# Nanobody substitutions at the ANKS1A SAM domain interface

The target is the SAM domain of human ankyrin repeat and SAM domain-containing protein 1A.

Target sequence: TLEQSVGEWLESIGLQQYESKLLLNGFDDVHFLGSNVMEEQDLRDIGISDPQHRRKLLQAARSLPKV

Starting nanobody, numbered sequentially along the chain: EVQLVESGGGVVQPGGSLRLSCAASGFTSRINRMYWYRQAAGIERELIASINYKGTAHYVDSVKGRFTISRDNSENTMYLQMNSLRAEDTGLYYCARDKSSSLRARIPSRRRRDYWGQGTLVTVSS

Computed backbone of the complex, before any changes:
């Protein structure tokens, strides 16, 4: 689709358990996620403690269309 | 000097309601995102609600449907309406804000949030 929600994006990579945490912390727009501004420390700071999940999120964000 | 002051806490029975306020002073620019946290004794602070300047709100699942965050940009004040309170809602409630100066400052992080108030105590007990 032309527009994807953060929830839909997370479901596509099997990490939907993090939807509330990302949205609550201002990661609520896939365009910002794809702008390559999110770093591993940002994910640690908001409480995503599993390093494999953090790597998966960062890798998937790099694959998002850039604006 | 920038200050955040929480108020509105108190003692209430289960099922009751409280409205918390967070007044911000000393700002020279608009505050982009504001946050409510809570902290029960012996536990780390939990981010429970956030709101941006345009009024877009997000909540942790445990409070969704019961708490409503709002803000008054003309007064630089944020509110938390808490309904259907439960014993597990007991704790100190804090507000915070993001820095507004850069794209990196727009990404929420404990280390990038400059200001914490003293907190306002909410006790839910029968």
């Amino acid at each position: 689709t032309l527009e994807q929600s953060v929830g839909e994006w997370l479901e596509s990579i099997g990490l939907q358990q993090y939807e509330s945490k990302l949205l609550l912390n201002g990661f609520d727009d896939v365009h910002f996620l794809g702008s390559n501004v999110m770093e591993e420390q940002d994910l640690r700071d908001i409480g995503i403690s599993d390093p494999q999940h953090r790597r998966k999120l960062l890798q998937a964000a790099r694959s998002l269309p850039k604006v | 000097e920038v200050q955040l002051v929480e108020s509105g806490g108190g003692v209430v029975q289960p099922g009751g309601s409280l409205r918390l306020s967070c007044a911000a002073s000393g700002f020279t620019s608009r505050i982009n995102r504001m946050y409510w946290y809570r902290q029960a004794a012996g536990i780390e602070r939990e981010l429970i609600a956030s709101i941006n300047y345009k009024g877009t709100a997000h909540y942790v699942d445990s409070v969704k449907g019961r708490f409503t965050i709002s803000r008054d940009n003309s007064e630089n004040t944020m509110y938390l309406q808490m309904n259907s309170l439960r014993a597990e809602d007991t704790g100190l409630y804090y507000c915070a804000r993001d820095k507004s100066s850069s794209l990196r400052a727009r990404i929420p992080s404990r280390r990038r949030r400059d200001y914490w108030g003293q907190g306002t105590l909410v006790t839910v007990s029968s």

None of these binders has been made or assayed; all structures and binding effects are predictions.

## CDR3 and the target's acidic residues

Round 1 puts methionine in place of the binder's Tyr35, aspartate in place of Arg111 and histidine in place of Arg112. Tyr35 grazes target Leu24, while the arginines form salt bridges with target Asp45 and Asp42, respectively. Predicted affinity decreases, so the starting design remains the parent sequence, the best so far. No reliable pose emerges, plausibly because positive charge is lost beside an acidic surface.

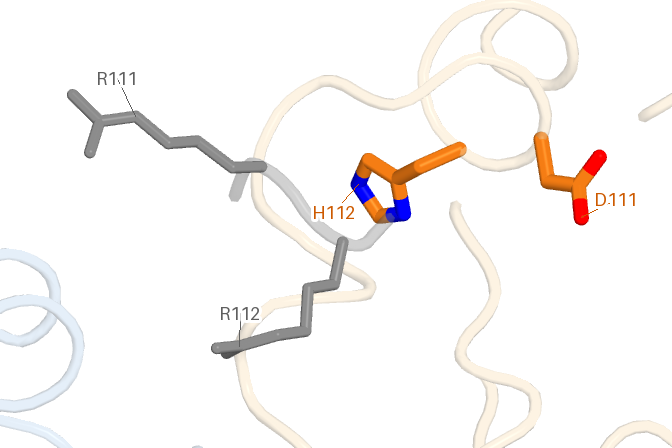
Aspartate and histidine in place of Arg111 and Arg112, with old side chains (gray) overlaid on the new pose (orange) and no target residue (blue elsewhere) near enough to draw. The close-ups each come from a single predicted structure, whose polar contacts are dashed; the discussion ignores those that don't recur across predictions.

Round 2 tries arginine in place of Leu103, which rests against target Val37. The variant ranks slightly higher and becomes the parent sequence. Arg103 finds no lasting partner, but binder Ile107 now meets target Phe32, so the small benefit may be indirect.

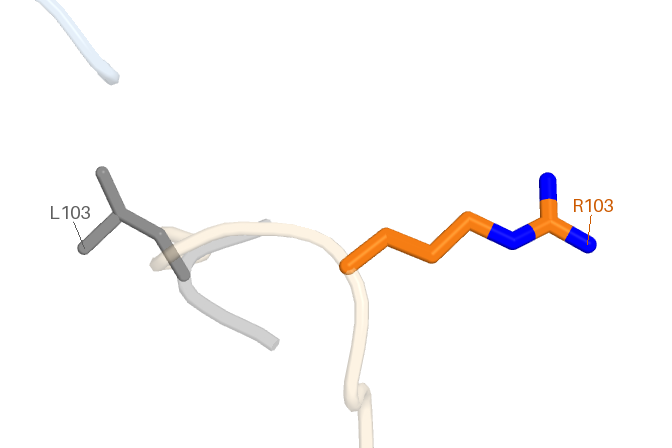
Arginine in place of Leu103, with the old binder overlaid on the new pose.

Round 3 combines valine in place of Ile107, asparagine in place of Arg111, and histidines in place of Arg110 and Arg113. Ile107 touches target Phe32 and Val37; Arg111 pairs with target Asp45, which Arg110 brushes; Arg113 hydrogen-bonds to target Asn25. This design underperforms in silico. Its pose is uncertain, and either the smaller hydrophobic side chain or the reduced charge could be responsible.

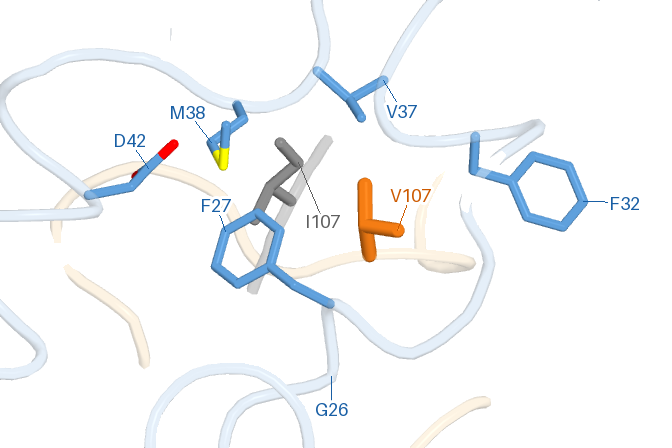
Valine in place of Ile107, near target Phe27, Phe32, Val37 and Asp42.

## The CDRs around target Leu23 to Asp28

Round 4 brings glutamine in place of Arg33 (CDR1), tyrosine in place of His58 (CDR2) and proline in place of Ile107 (CDR3). Arg33 hydrogen-bonds to the target's Gly26 backbone and pairs with its Asp28. His58 lies against target Leu23, Leu24 and Asp28, hydrogen-bonding to the last, and Ile107 against target Phe32 and Val37. By the model, the variant is less likely to bind. Without a dependable pose, the cause stays open.

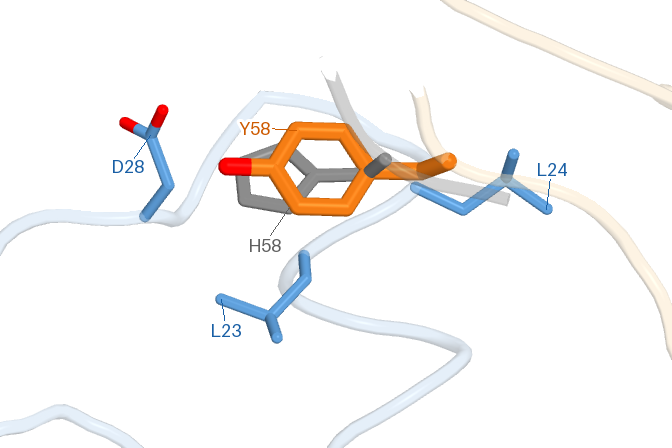
Tyrosine in place of His58, beside target Leu23, Leu24 and Asp28.

In round 5, tyrosine in place of His58 comes with glutamate in place of Arg104 and glycine in place of Ala105. His58 has the contacts just described, while Arg104 and Ala105 only skim target Glu39 and Phe32, respectively. The ranking is essentially unchanged, and the parent sequence stays. In a shifted pose, Tyr58 reproduces the histidine's contacts and Glu104 meets target Phe32 and Asn36. Tyrosine probably fits because it also combines a ring with a hydrogen-bonding group.

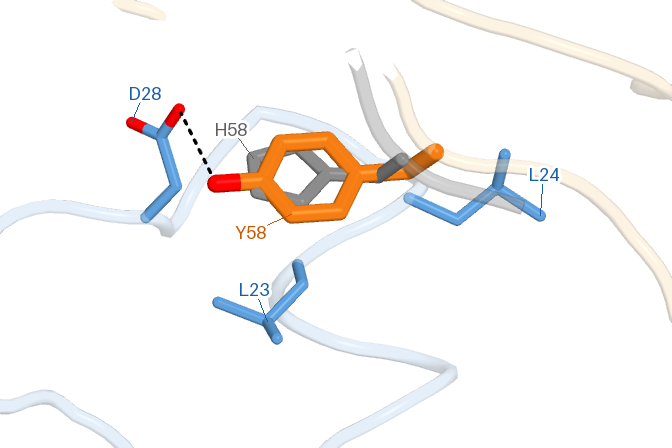
Tyrosine in place of His58, with target Leu23, Leu24 and Asp28.

Round 6 makes one substitution, phenylalanine in place of Arg33, the partner of target Gly26 and Asp28. It scores below the parent sequence. The model cannot place the binder reliably, perhaps because nothing in this background compensates for the lost hydrogen bond and salt bridge.

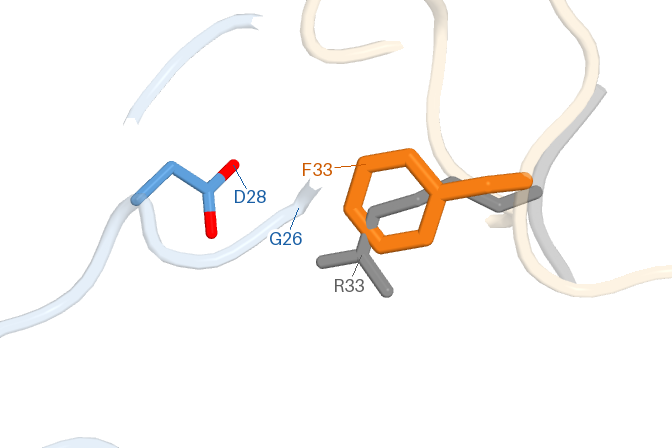
Phenylalanine in place of Arg33, near target Gly26 and Asp28.

Round 7 puts glutamate in place of Lys99, a CDR3 residue without a stable target contact. Predicted affinity holds about level, and the substitution is not kept. Although the pose moves, Glu99 also has no partner, which may explain why the charge reversal is tolerated.

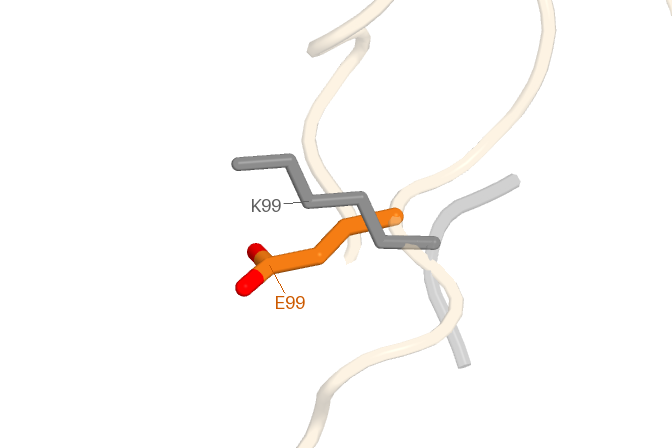
Glutamate in place of Lys99, with no target residue in drawing range.

Round 8 joins phenylalanine in place of Arg33, tyrosine in place of His58, glycine in place of Ala105 and proline in place of Ile107. Arg33 and His58 both engage target Asp28; Ile107 touches target Val37 and Phe32, which Ala105 grazes. Predicted affinity increases, and all four substitutions enter the parent sequence.

Phe33 lies over target Gly26 and Asp28, Tyr58 keeps the histidine's contacts, and Pro107 nestles against target Phe27, Phe32 and Val37. Gly105 has no lasting contact, while binder Asn52 gains a hydrogen bond to target Asp28. Since Phe33 alone ranks lower, the substitutions appear to cooperate. Flexible glycine and rigid proline may shape CDR3 to suit the new packing.

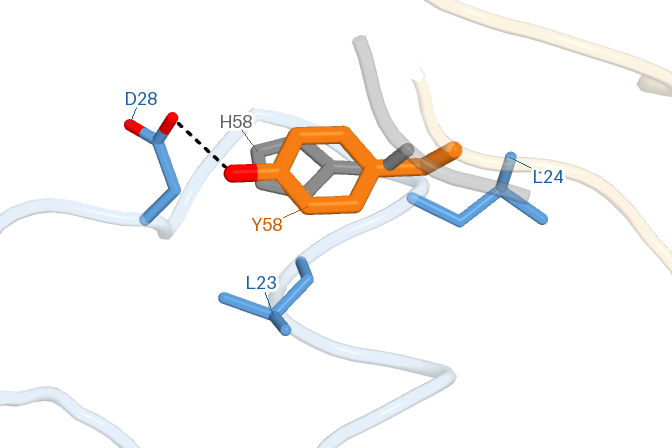
Tyrosine in place of His58, alongside target Leu23, Leu24 and Asp28.

## The interface rim and CDR3 near target Phe32

Round 9 introduces aspartate in place of Ile31, arginine in place of Lys54, alanine in place of Arg110 and phenylalanine in place of Arg113. Arg110 brushes target Asp45, and the others have no persistent contact. The design scores on a par with the parent sequence and is set aside. Binder Arg54 and Arg103 gain salt bridges to target Asp29, and binder Arg103 and Arg104 reach target Phe32, so added contacts need not raise the ranking.

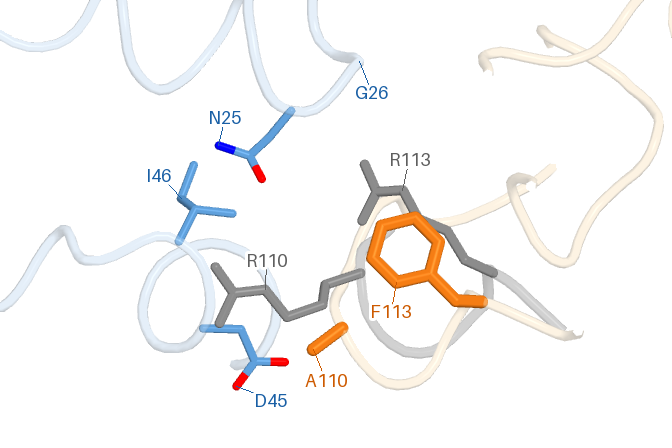
Alanine and phenylalanine in place of Arg110 and Arg113, near target Asn25, Gly26, Asp45 and Ile46.

Round 10 repeats aspartate in place of Ile31 and alanine in place of Arg110, adding proline in place of Asp98. Among the old residues, only Arg110 reaches the target, lightly at Asp45. The variant outperforms the parent sequence in silico and replaces it. None of the new residues holds a target contact. Binder Arg103 and Arg104 meet target Phe32, but they also do so in round 9, so contacts do not explain the gain. Pro98 may stiffen the base of CDR3, though it is not tested alone.

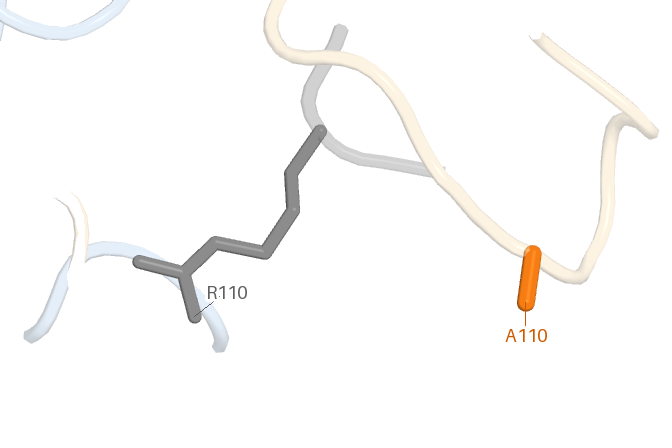
Alanine in place of Arg110, with the old binder superimposed on the new pose.

Round 11 has leucine in place of Tyr59 and tyrosines in place of Arg104 and Arg106. Tyr59 skims target Leu24, and Arg104 lies against target Phe32 and Val37. Arg106 touches the target's Phe27 and Val37 and pairs with its Glu39 and Asp42. Predicted affinity changes little, and nothing carries forward. The tyrosines preserve the arginines' packing, while new salt bridges from binder Arg111 and Arg112 to target Glu39 may offset those lost.

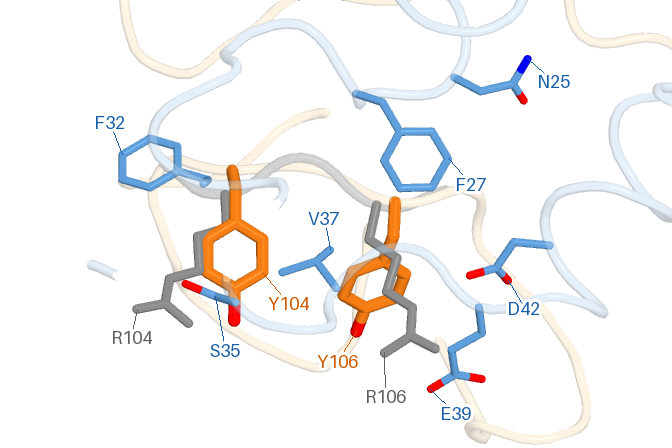
Tyrosines in place of Arg104 and Arg106, near target Phe27, Phe32, Val37, Glu39 and Asp42.

Round 12 uses leucine in place of Arg103, serines in place of Arg104 and Pro108, and glycine in place of Arg111. Arg103 and Arg104 touch target Phe32, Pro108 has no regular partner, and Arg111 pairs with target Asp45. The variant ranks about level with the parent sequence, which is retained. The new residues make glancing contacts at most, but binder Pro107 gains target Gly26 and Phe32, and binder Arg106 hydrogen-bonds to the target's Val37 backbone. The loop seems able to redistribute its contacts.

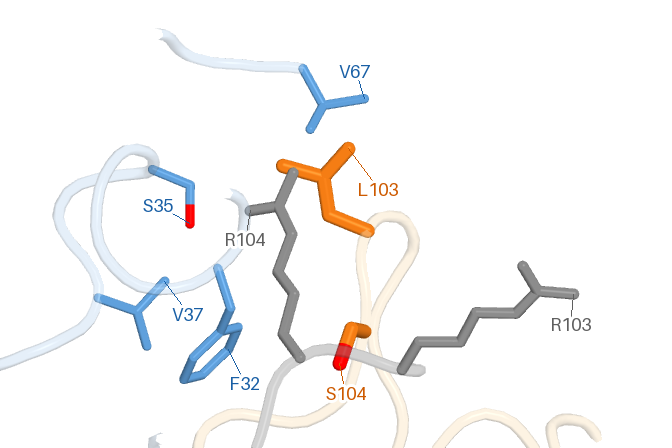
Leucine and serine in place of Arg103 and Arg104, near target Phe32, Ser35, Val37 and Val67.

## CDR1 and neighboring loops at target Gly26 and Asp28

Round 13 tests leucine in place of Phe33, which covers target Gly26 and Asp28. Predicted affinity decreases sharply. Leu33 retains only the Gly26 contact, the pose moves, and binder Tyr35 and Leu47 lose target Asn25. Glycine leaves the target backbone exposed, and a flat ring probably covers that surface better than a branched side chain.

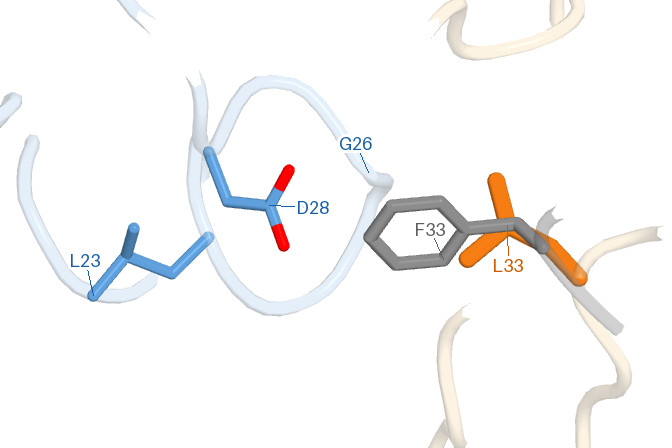
Leucine in place of Phe33, beside target Leu23, Gly26 and Asp28.

Round 14 combines tyrosine in place of Phe33, serine in place of Arg104 and glycine in place of Arg111. On the target, the first old residue contacts Gly26 and Asp28, the second Phe32 and Val37, and the third Asp45. The design ranks lower. In an altered pose, Tyr33 hydrogen-bonds to the target's Gly26 backbone and Asp28, while Ser104 and Gly111 make little contact. Those two are tolerated in round 12, which suggests, without proving, that accommodating the hydroxyl is costly.

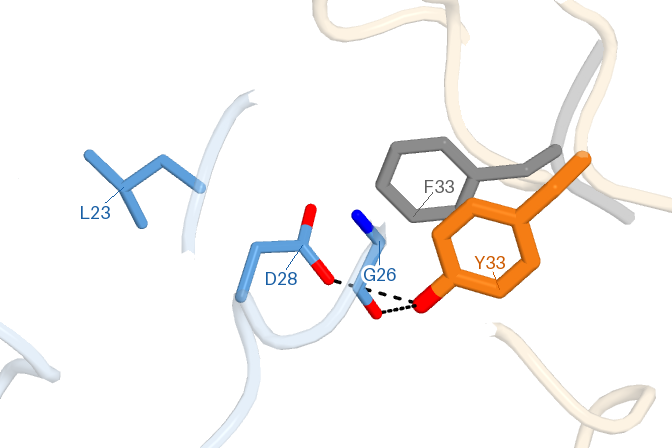
Tyrosine in place of Phe33, near target Leu23, Gly26 and Asp28.

Round 15 puts aspartate in place of Asn52, tryptophan in place of Tyr59 and tyrosine in place of Arg106. Asn52 hydrogen-bonds to target Asp28, Tyr59 grazes target Leu24, and Arg106 spans target Phe27, Val37, Glu39 and Asp42. This variant scores far below the parent sequence. The binder shifts, its Tyr58 loses target Asp28, and Trp59 and Tyr106 make only faint contacts. Asp52 sits close to target Asp28, making charge repulsion a likely contributor, especially as Tyr106 is tolerated in round 11.

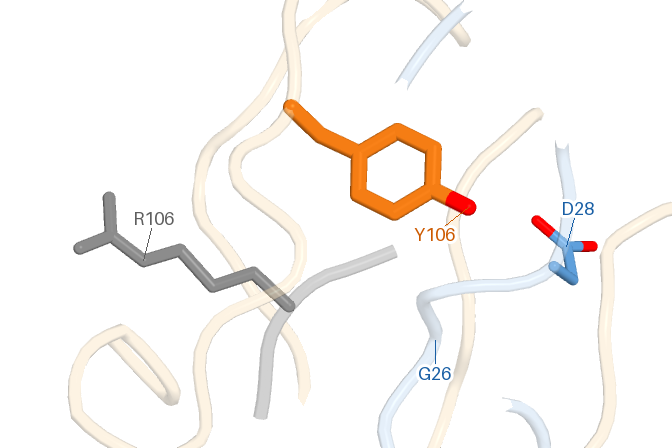
Tyrosine in place of Arg106, with the old binder overlaid on the new pose near target Gly26 and Asp28.

Round 16 tries tryptophan in place of Phe33, the ring over target Gly26 and Asp28. The model finds it less likely to bind. Trp33 keeps both contacts, but binder Arg103 loses target Phe32 and binder Arg104 loses target Val37. The bulkier ring may disturb how CDR3 sits.

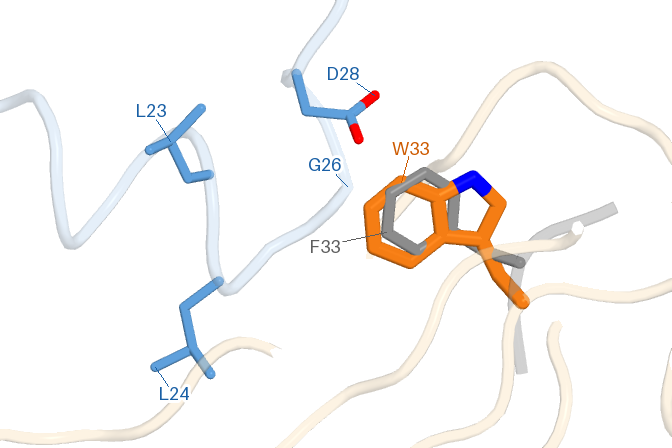
Tryptophan in place of Phe33, with target Leu23, Leu24, Gly26 and Asp28.

Round 17 brings asparagine in place of Phe33, tryptophan in place of Arg103, lysine in place of Arg104 and glutamine in place of Arg106. Phe33 covers target Gly26 and Asp28, and the arginines together reach target Phe27, Phe32, Val37, Glu39 and Asp42. The design underperforms by a wide margin in silico. The pose changes, and the new residues at most brush the target. Losing CDR1 and CDR3 contacts together probably leaves too little to compensate.

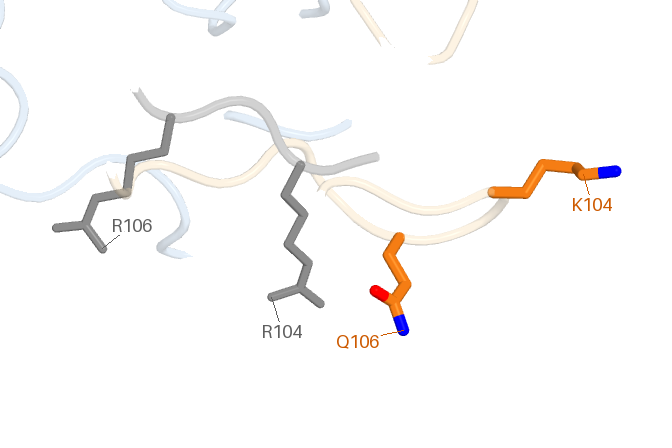
Lysine and glutamine in place of Arg104 and Arg106, with the old binder overlaid on the new pose.

Round 18 puts glutamine in place of Phe33, again at target Gly26 and Asp28. Predicted affinity decreases. Gln33 hydrogen-bonds to the target's Leu23 backbone instead, and binder Tyr58 loses its hold on target Asp28. The new polar bond apparently does not make up for the ring's packing.

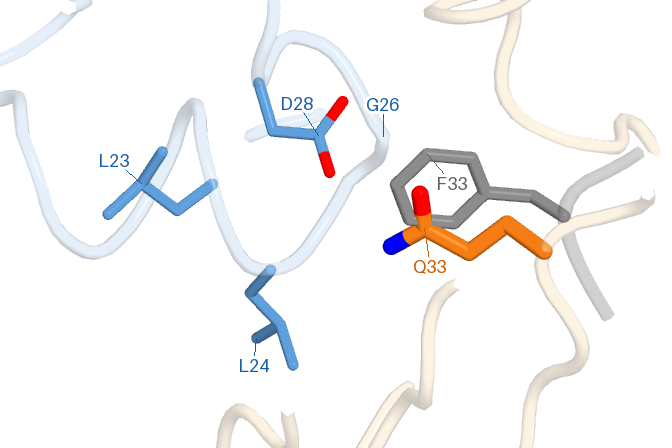
Glutamine in place of Phe33, beside target Leu23, Leu24, Gly26 and Asp28.

## The whole interface

The best design comes from round 10 and ranks far higher than the start, with moderate confidence in its predicted interface. It carries Asp31, Phe33, Tyr58, Pro98, Arg103, Gly105, Pro107 and Ala110.

Final sequence: EVQLVESGGGVVQPGGSLRLSCAASGFTSRDNFMYWYRQAAGIERELIASINYKGTAYYVDSVKGRFTISRDNSENTMYLQMNSLRAEDTGLYYCARPKSSSRRGRPPSARRRDYWGQGTLVTVSS

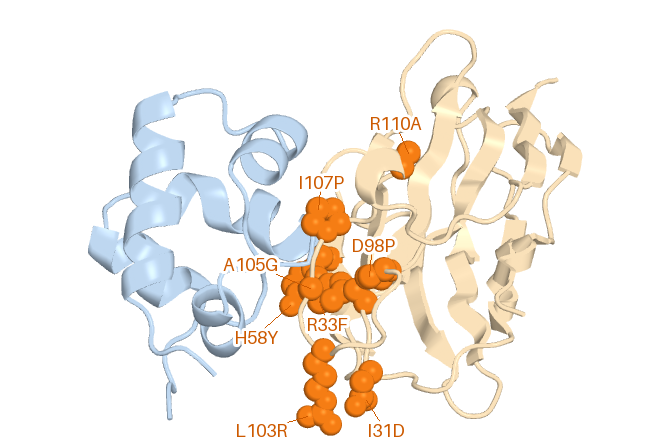
The final complex, with the target pale blue, the binder pale orange and side chains that differ from the start as orange spheres.

The predictions favor a binder that covers target Leu23 to Asp28 with rings and neutral hydrogen-bond donors. Binder Tyr58 and Asn52 bond to target Asp28, binder Ser50 bonds to the target's Leu24 backbone, and binder Tyr35 and Leu47 rest on target Asn25. Phenylalanine is preferred at binder position 33, but only in designs that also carry Tyr58, Gly105 and Pro107.

In CDR3, the predictions favor a close-fitting, positively charged loop. Binder Gly105 bonds backbone to backbone with target Gly26, and binder Pro107 lies against target Asn25 and Phe27. Binder Arg103, Arg104 and Arg106 cover the hydrophobic patch of target Phe27, Phe32 and Val37, while binder Arg106, Arg111 and Arg112 meet the charges of target Glu39, Asp42 and Asp45. Several of these arginines appear replaceable when neighbors compensate.

By the model, the things to avoid are smaller, bulkier or more polar replacements for Phe33, negative charge beside target Asp28, and combinations that strip away packing and salt bridges with nothing to take over.